A tryptophan on the first strand of a DUF695 domain-containing protein from Bacteroidales marks a site made of open strands, hydrophobic patches and acidic side chains. This protein is our target, and the binder is a 72-residue minibinder.

Target sequence: MSGEWVSGPATSDDGRTVIVTGRLDVDKFRSNRRFAVRVEVTWPYSGSESDAMGMPDKATSTLMEQVTDALADAFRRDPVAVMTGIYTGAGERNWVFYTASTNIFGRKLNEALESFPLLPLKVYCENDPGWAEYDEMSEALPGPGE

Starting binder: MSAEEILEEGRGRITPNEEMRLLQQLKDELGSWEEALEELERILPRNGRGKVRRRSDRSEDDPSSFVRYLNR

A model of the two together, with the target as the first chain:
Amino acid sequence: MSGEWVSGPATSDDGRTVIVTGRLDVDKFRSNRRFAVRVEVTWPYSGSESDAMGMPDKATSTLMEQVTDALADAFRRDPVAVMTGIYTGAGERNWVFYTASTNIFGRKLNEALESFPLLPLKVYCENDPGWAEYDEMSEALPGPGE
Amino acid sequence: MSAEEILEEGRGRITPNEEMRLLQQLKDELGSWEEALEELERILPRNGRGKVRRRSDRSEDDPSSFVRYLNR
Repeated sequence: MSGEWVSGPATSDDGRTVIVTGRLDVDKFRSNRRFAVRVEVTWPYSGSESDAMGMPDKATSTLMEQVTDALADAFRRDPVAVMTGIYTGAGERNWVFYTASTNIFGRKLNEALESFPLLPLKVYCENDPGWAEYDEMSEALPGPGE
Repeated sequence: MSAEEILEEGRGRITPNEEMRLLQQLKDELGSWEEALEELERILPRNGRGKVRRRSDRSEDDPSSFVRYLNR
């Protein structure tokens, strides 16, 4: 999987811990200004799929791992988007991307996940040309002194 | 090297999937996610304002939502 990644703990709105995993080497995608739309792919989980602290069970986590690899591979070959962050906890998994085209992103997402069972994913897009969410995420990551 | 040591020393060198596997290993070693997350806070203390909004609370009627994207 491409990139340099680090993880750090953060707190959800409901007070539970979320593990934030962020990509550090994104300047080349950010500086060209073409990746102006943030896409958030969300997998809510609950009940038997969740621990009391809000972490996914092993079976759910294994399938999420396979999804991570499929999404990373899809956009590695055709860089219409870059995966910049992964959030895990408080009863949800989020994959965060910045994309140049939501239409192309959607087609690539469907193609990448074609071999998976129907997953409980929600997809949200928002214009974020300044990468404000990425900067917010970076505040939860270990500092530059690492 | 323990999962704790790899998480602390391996930052920037391991993939997101490898990091999550190590967190699960820490949970298995300590016996619960409560204990594992508490230990992680000691190893990787928060940088002040690490707050995250919940994203699963969005309505399907939100005009920016593509919640049905994979069902087409």

All structures and outcomes here are computed, inferred from how a structure prediction rates the interface, and none is measured. Target residues are labelled as such; all others are the binder's.

Round 1 combines N17H, W33D and S64N, and the calculation has no preference. In helix 2, H17 keeps the hydrogen bond to target D69. In helix 3, D33 gives up tryptophan's packing against target M53 and M55 and lies near the like-charged target D51, while N64 gains a backbone hydrogen bond with target C125. The pose shifts, and gains may offset losses. The starting design stays.

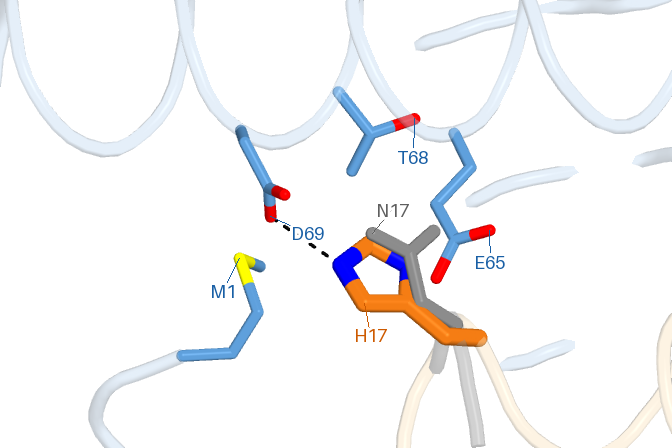
N17H beside target E65, T68 and D69, with the old side chain gray, the new one orange and target residues blue. Dashes in these pictures mark polar contacts in a single prediction; the description keeps to bonds found in a majority of the models.

Round 2 tries N17S, E19L and R55P, which come out about even and are not kept. Serine still hydrogen bonds to target E65 and D69, and leucine trades a hydrogen bond to target S7 for packing. In the long loop, proline loses arginine's salt bridges to target E40 and E133, so these may be dispensable, or offset by new backbone pairing with target W5 and S7.

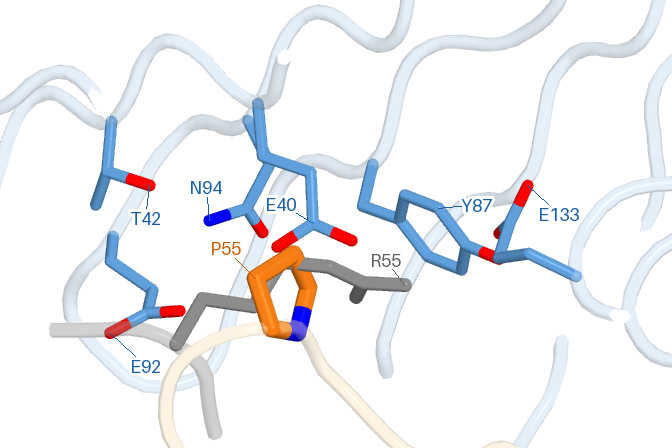
R55P with target E40, N94 and E133.

Round 3 brings G12R, M20V and R55A, a set the calculation strongly disfavors. G12 had paired its backbone with target W5, M20 had rested on target T88, and R55 had reached the target's glutamates. The variant has no reliable placement, so we cannot tell which substitution does the damage.

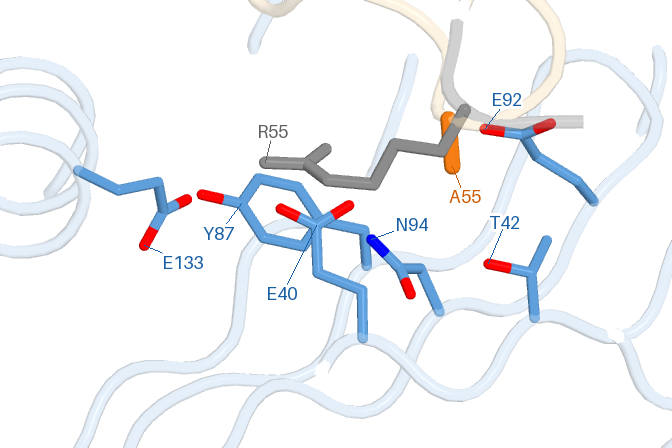
R55A with target E40, Y87 and E133.

In round 4, N17G with R55K is disfavored. Lysine preserves arginine's salt bridges and packing, whereas glycine all but loses contact with target E65, T68 and D69. Glycine also tends to destabilize helices, making it the likelier cause.

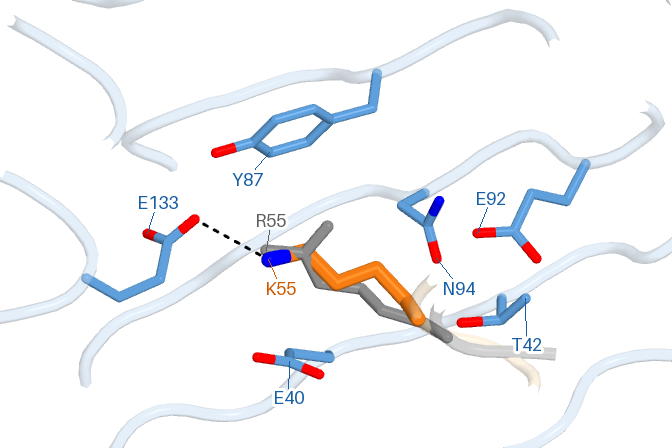
R55K with target E40, E92 and E133.

Round 5 tests M20R, E41Y and S56A; the result is heavily disfavored, with no trustworthy pose. Arginine puts a charge where methionine met target T88, tyrosine adds bulk where glutamate met target P9, and alanine removes the hydroxyl that bonded to target E92. Any of these could contribute.

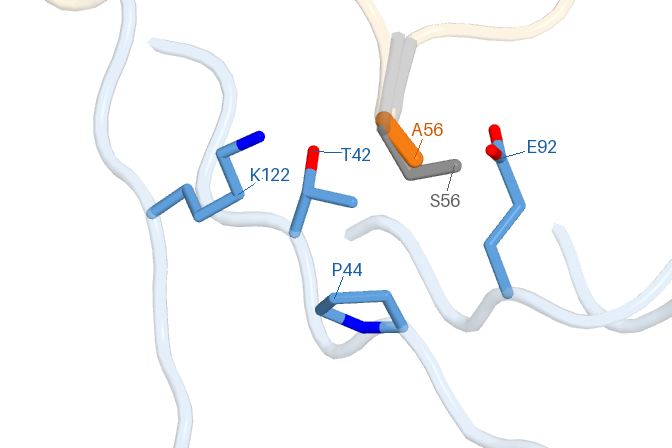
S56A with target E92 and K122.

Round 6 pairs E34L with Y69F, and the calculation disfavors them. Position 34 moves from target M53 to target P9, and F69 settles against target G106 and V123, where tyrosine had hardly engaged the target. The pose shifts and M20 leaves target T88, so the new hydrophobic contacts may come at the expense of the overall fit.

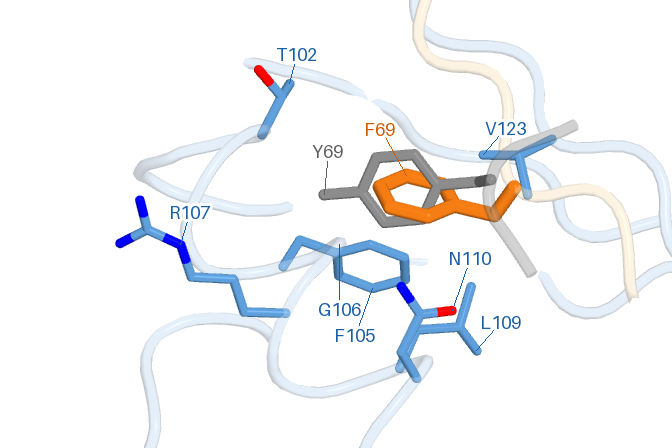
Y69F with target G106, N110 and V123.

Round 7 introduces R46E, G50P and S65Y, which together are favored. E46 gives up arginine's contacts with target P9, A10 and T11. P50 keeps glycine's backbone hydrogen bond to target T11 and adds packing against target A10 and A140. Y65 lies against target Y124, where serine had no lasting contact. A stiffer loop and aromatic packing are plausible reasons, though neither is isolated. All three substitutions carry forward into the best design so far.

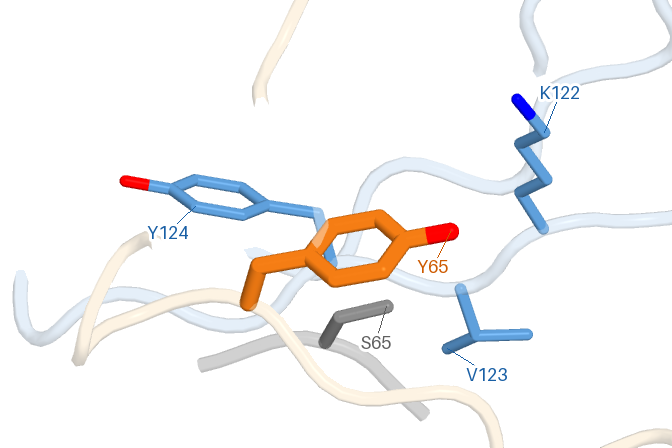
S65Y with target K122, V123 and Y124.

Round 8 adds G12A, E34K and L37H to that design and is strongly disfavored. G12 had only grazed target W5 and V6, E34 had touched target M53, and L37 had packed against target T17 and M53. Polar histidine may suit that patch poorly, but without a dependable pose this is conjecture.

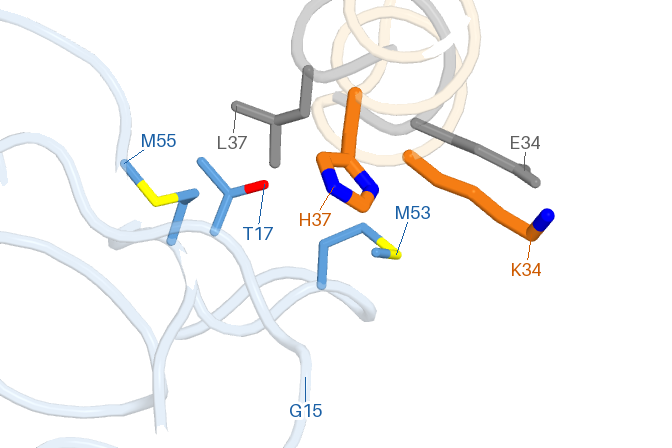
L37H and E34K with target T17, M53 and M55.

Round 9 makes E19I and R68Y, and the calculation favors the pair. Isoleucine loses the hydrogen bond to target S7 but still packs against target S7 and I19, removing a charge from a partly hydrophobic surface. Where arginine only brushed target N110, Y68 spreads across target G106, N110 and V123. Either may help by improving the packing, and both join the best design so far.

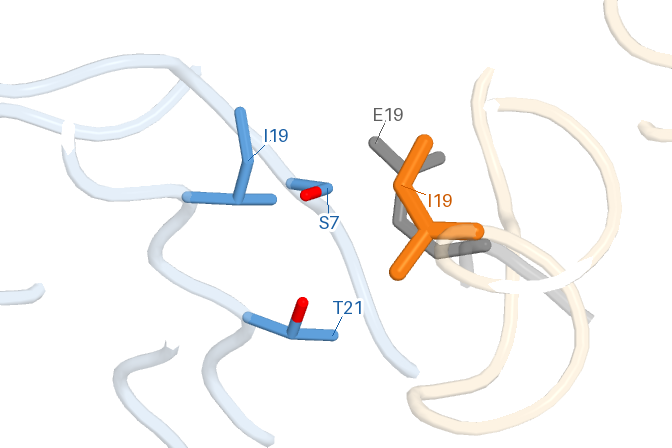
E19I with target S7, I19 and T21.

With R55F and F66I, round 10 is neither favored nor disfavored, and neither substitution is kept. F55 loses the salt bridges but retains packing on target E40, Y87 and N94 and reaches target V96, suggesting that packing can stand in for charge. I66 keeps phenylalanine's contacts with target V123 and C125.

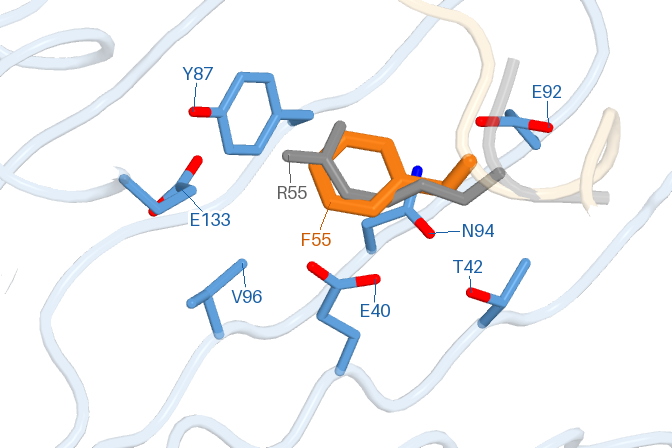
R55F with target E40, Y87, N94 and V96.

Round 11 tries Q24H, W33E and S64N, and the calculation is indifferent, leaving the best design so far unchanged. H24 and N64 add hydrogen bonds to target S61 and Y124, respectively. E33 abandons target M53 and M55 and sits near the acidic target D51. As in round 1, polar gains may balance lost packing.

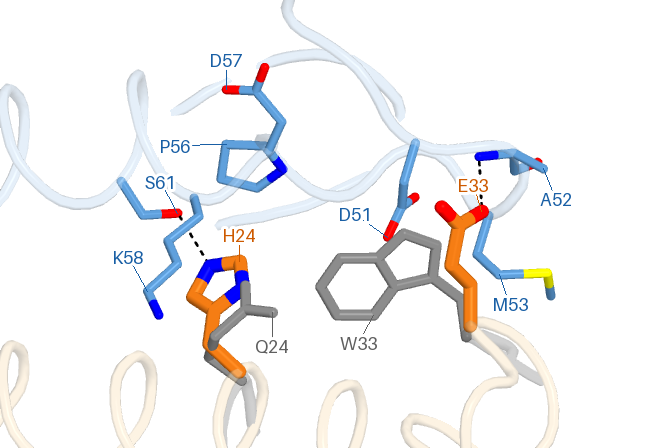
W33E and Q24H with target D51, M53, K58 and S61.

In round 12, N17H and the reversion E46R are disfavored. Histidine keeps the hydrogen bond to target D69. E46 had only skimmed target P142, and the restored arginine does not recover its earlier contacts. Y65 loses touch with target V123, but the contacts offer no clear explanation.

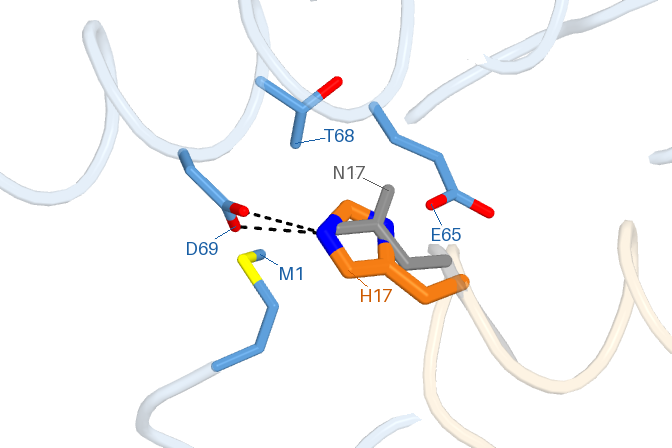
N17H with target E65, T68 and D69.

Round 13 combines I14F, N17H and R49L, which the calculation disfavors. F14 touches target S7 but loses isoleucine's backbone pairing with target W5. L49 stays against target P9 but cannot make arginine's hydrogen bonds to target T11 and T17. Since H17 still bonds to target D69, these losses along the strands are the likelier explanation.

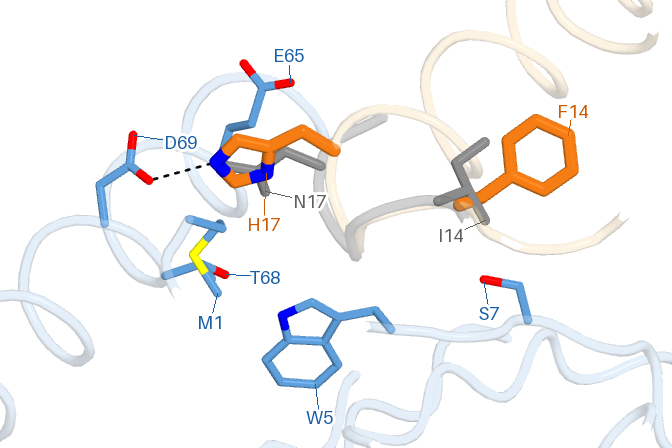
N17H and I14F with target W5, S7, E65 and D69.

Round 14, with I19M, M20F and Y65F, is sharply disfavored. M19 loses contact with target I19, F20 extends methionine's contacts to target M55 and S61, and F65 keeps target Y124 while trading target V123 for target K122. The bulkier ring might crowd helix 2, but such modest changes do not account for so large a drop.

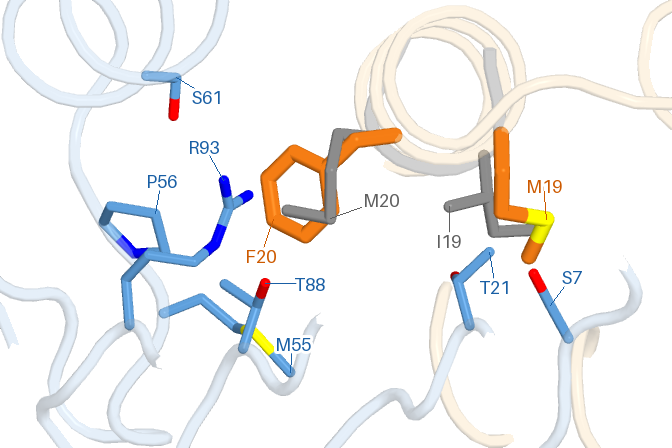
M20F and I19M with target S7, M55, P56 and T88.

Round 15 tests I14F with R55F, and the pair is disfavored. F55 again exchanges salt bridges for packing, as it did in the neutral round 10. F14 again loses the backbone hydrogen bond to target W5 and now scarcely meets that strand. Suspicion falls on I14F, although it is never tested alone.

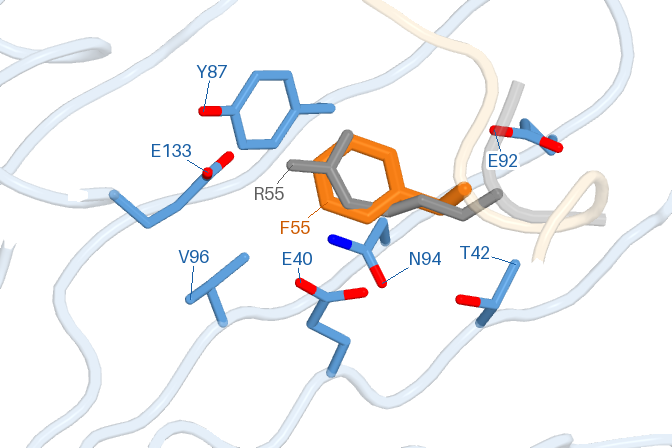
R55F with target Y87, N94, V96 and E133.

Round 16 brings I19L, Q24R and Y68V; the calculation disfavors them. Leucine keeps isoleucine's partners. R24 gains hydrogen bonds to target P56, D57 and S61, but D28 loses its salt bridge to target K58. V68 reaches only target V123, giving up target G106 and N110. The smaller side chain or the lost ion pair could be responsible.

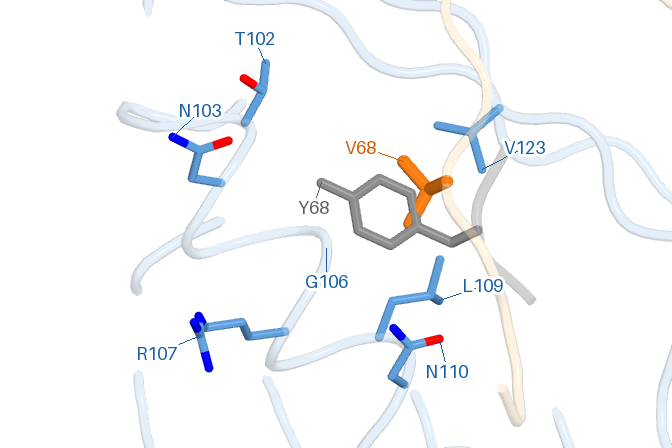
Y68V with target G106, N110 and V123.

In round 17, N47I, V52A and R55L are disfavored. I47 loses asparagine's hydrogen bond to the backbone of target P9. A52 loses valine's packing on target A10, V18 and Y87, along with its backbone pairing to target T11 and D13. L55 keeps only faint contact with target Y87, E92 and N94. The loop appears to loosen along its length.

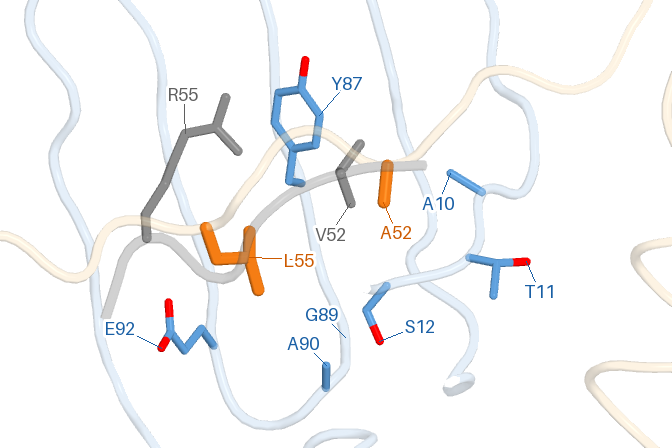
R55L and V52A with target A10, T11, Y87 and E92.

Round 18 makes N17H, R49Q and L70R, which leave the calculation about where it was and are not kept. H17 hydrogen bonds to target E65 as well as target D69. Q49 keeps arginine's packing and its bond to target T11, though not to target T17. R70 trades packing on target N110 and L113 for a backbone hydrogen bond to target N110. These exchanges seem to cancel.

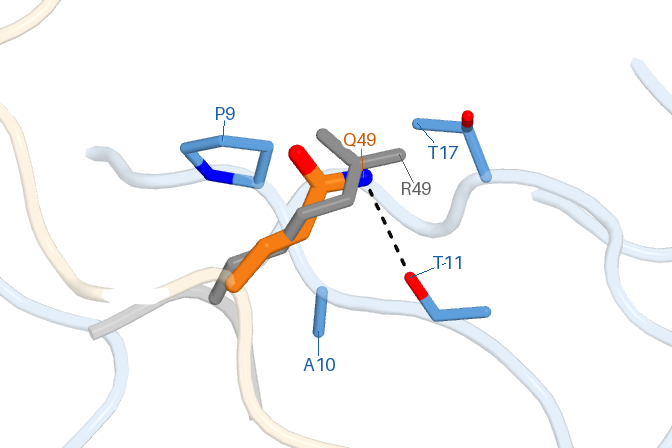
R49Q with target P9, A10, T11 and T17.

The best design overall comes from round 9. It carries E19I, R46E, G50P, S65Y and R68Y, has a confidently predicted interface, and is strongly favored over the start.

Final binder: MSAEEILEEGRGRITPNEIMRLLQQLKDELGSWEEALEELERILPENGRPKVRRRSDRSEDDPSYFVYYLNR

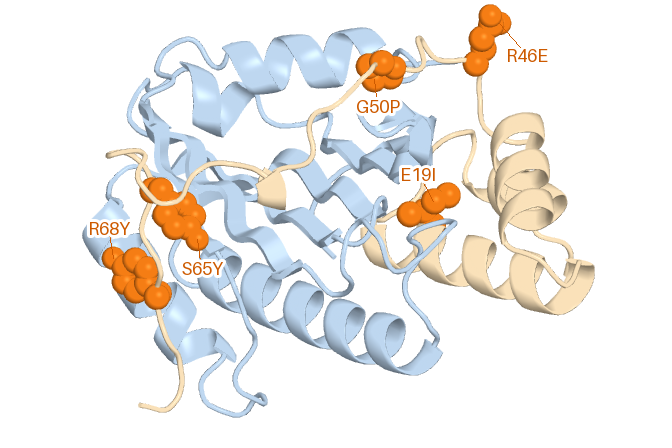
The final complex, with the target pale blue, the binder pale orange and side chains that differ from the start as orange spheres.

The predictions favor a binder that pairs its backbone with the target's strands: I14 with target W5, P50 and V52 with target T11, and F66 with target V123. Around that pairing, they favor moderately sized hydrophobic side chains at 19, 20 and 37, and tyrosines at 65 and 68 to cover the surface around target V123 and Y124. Positions 17, 47 and 49 appear to want hydrogen-bonding side chains, facing target D69, P9 and T11, respectively. Position 55 need not be charged, and the replacements tolerated there keep packing against target E40 and N94.

Because substitutions come in groups, the warnings are inferences too. The predictions argue against replacing G12 or M20, placing phenylalanine at 14, and stripping positions 17, 52 or 68 of the side chains that reach the target.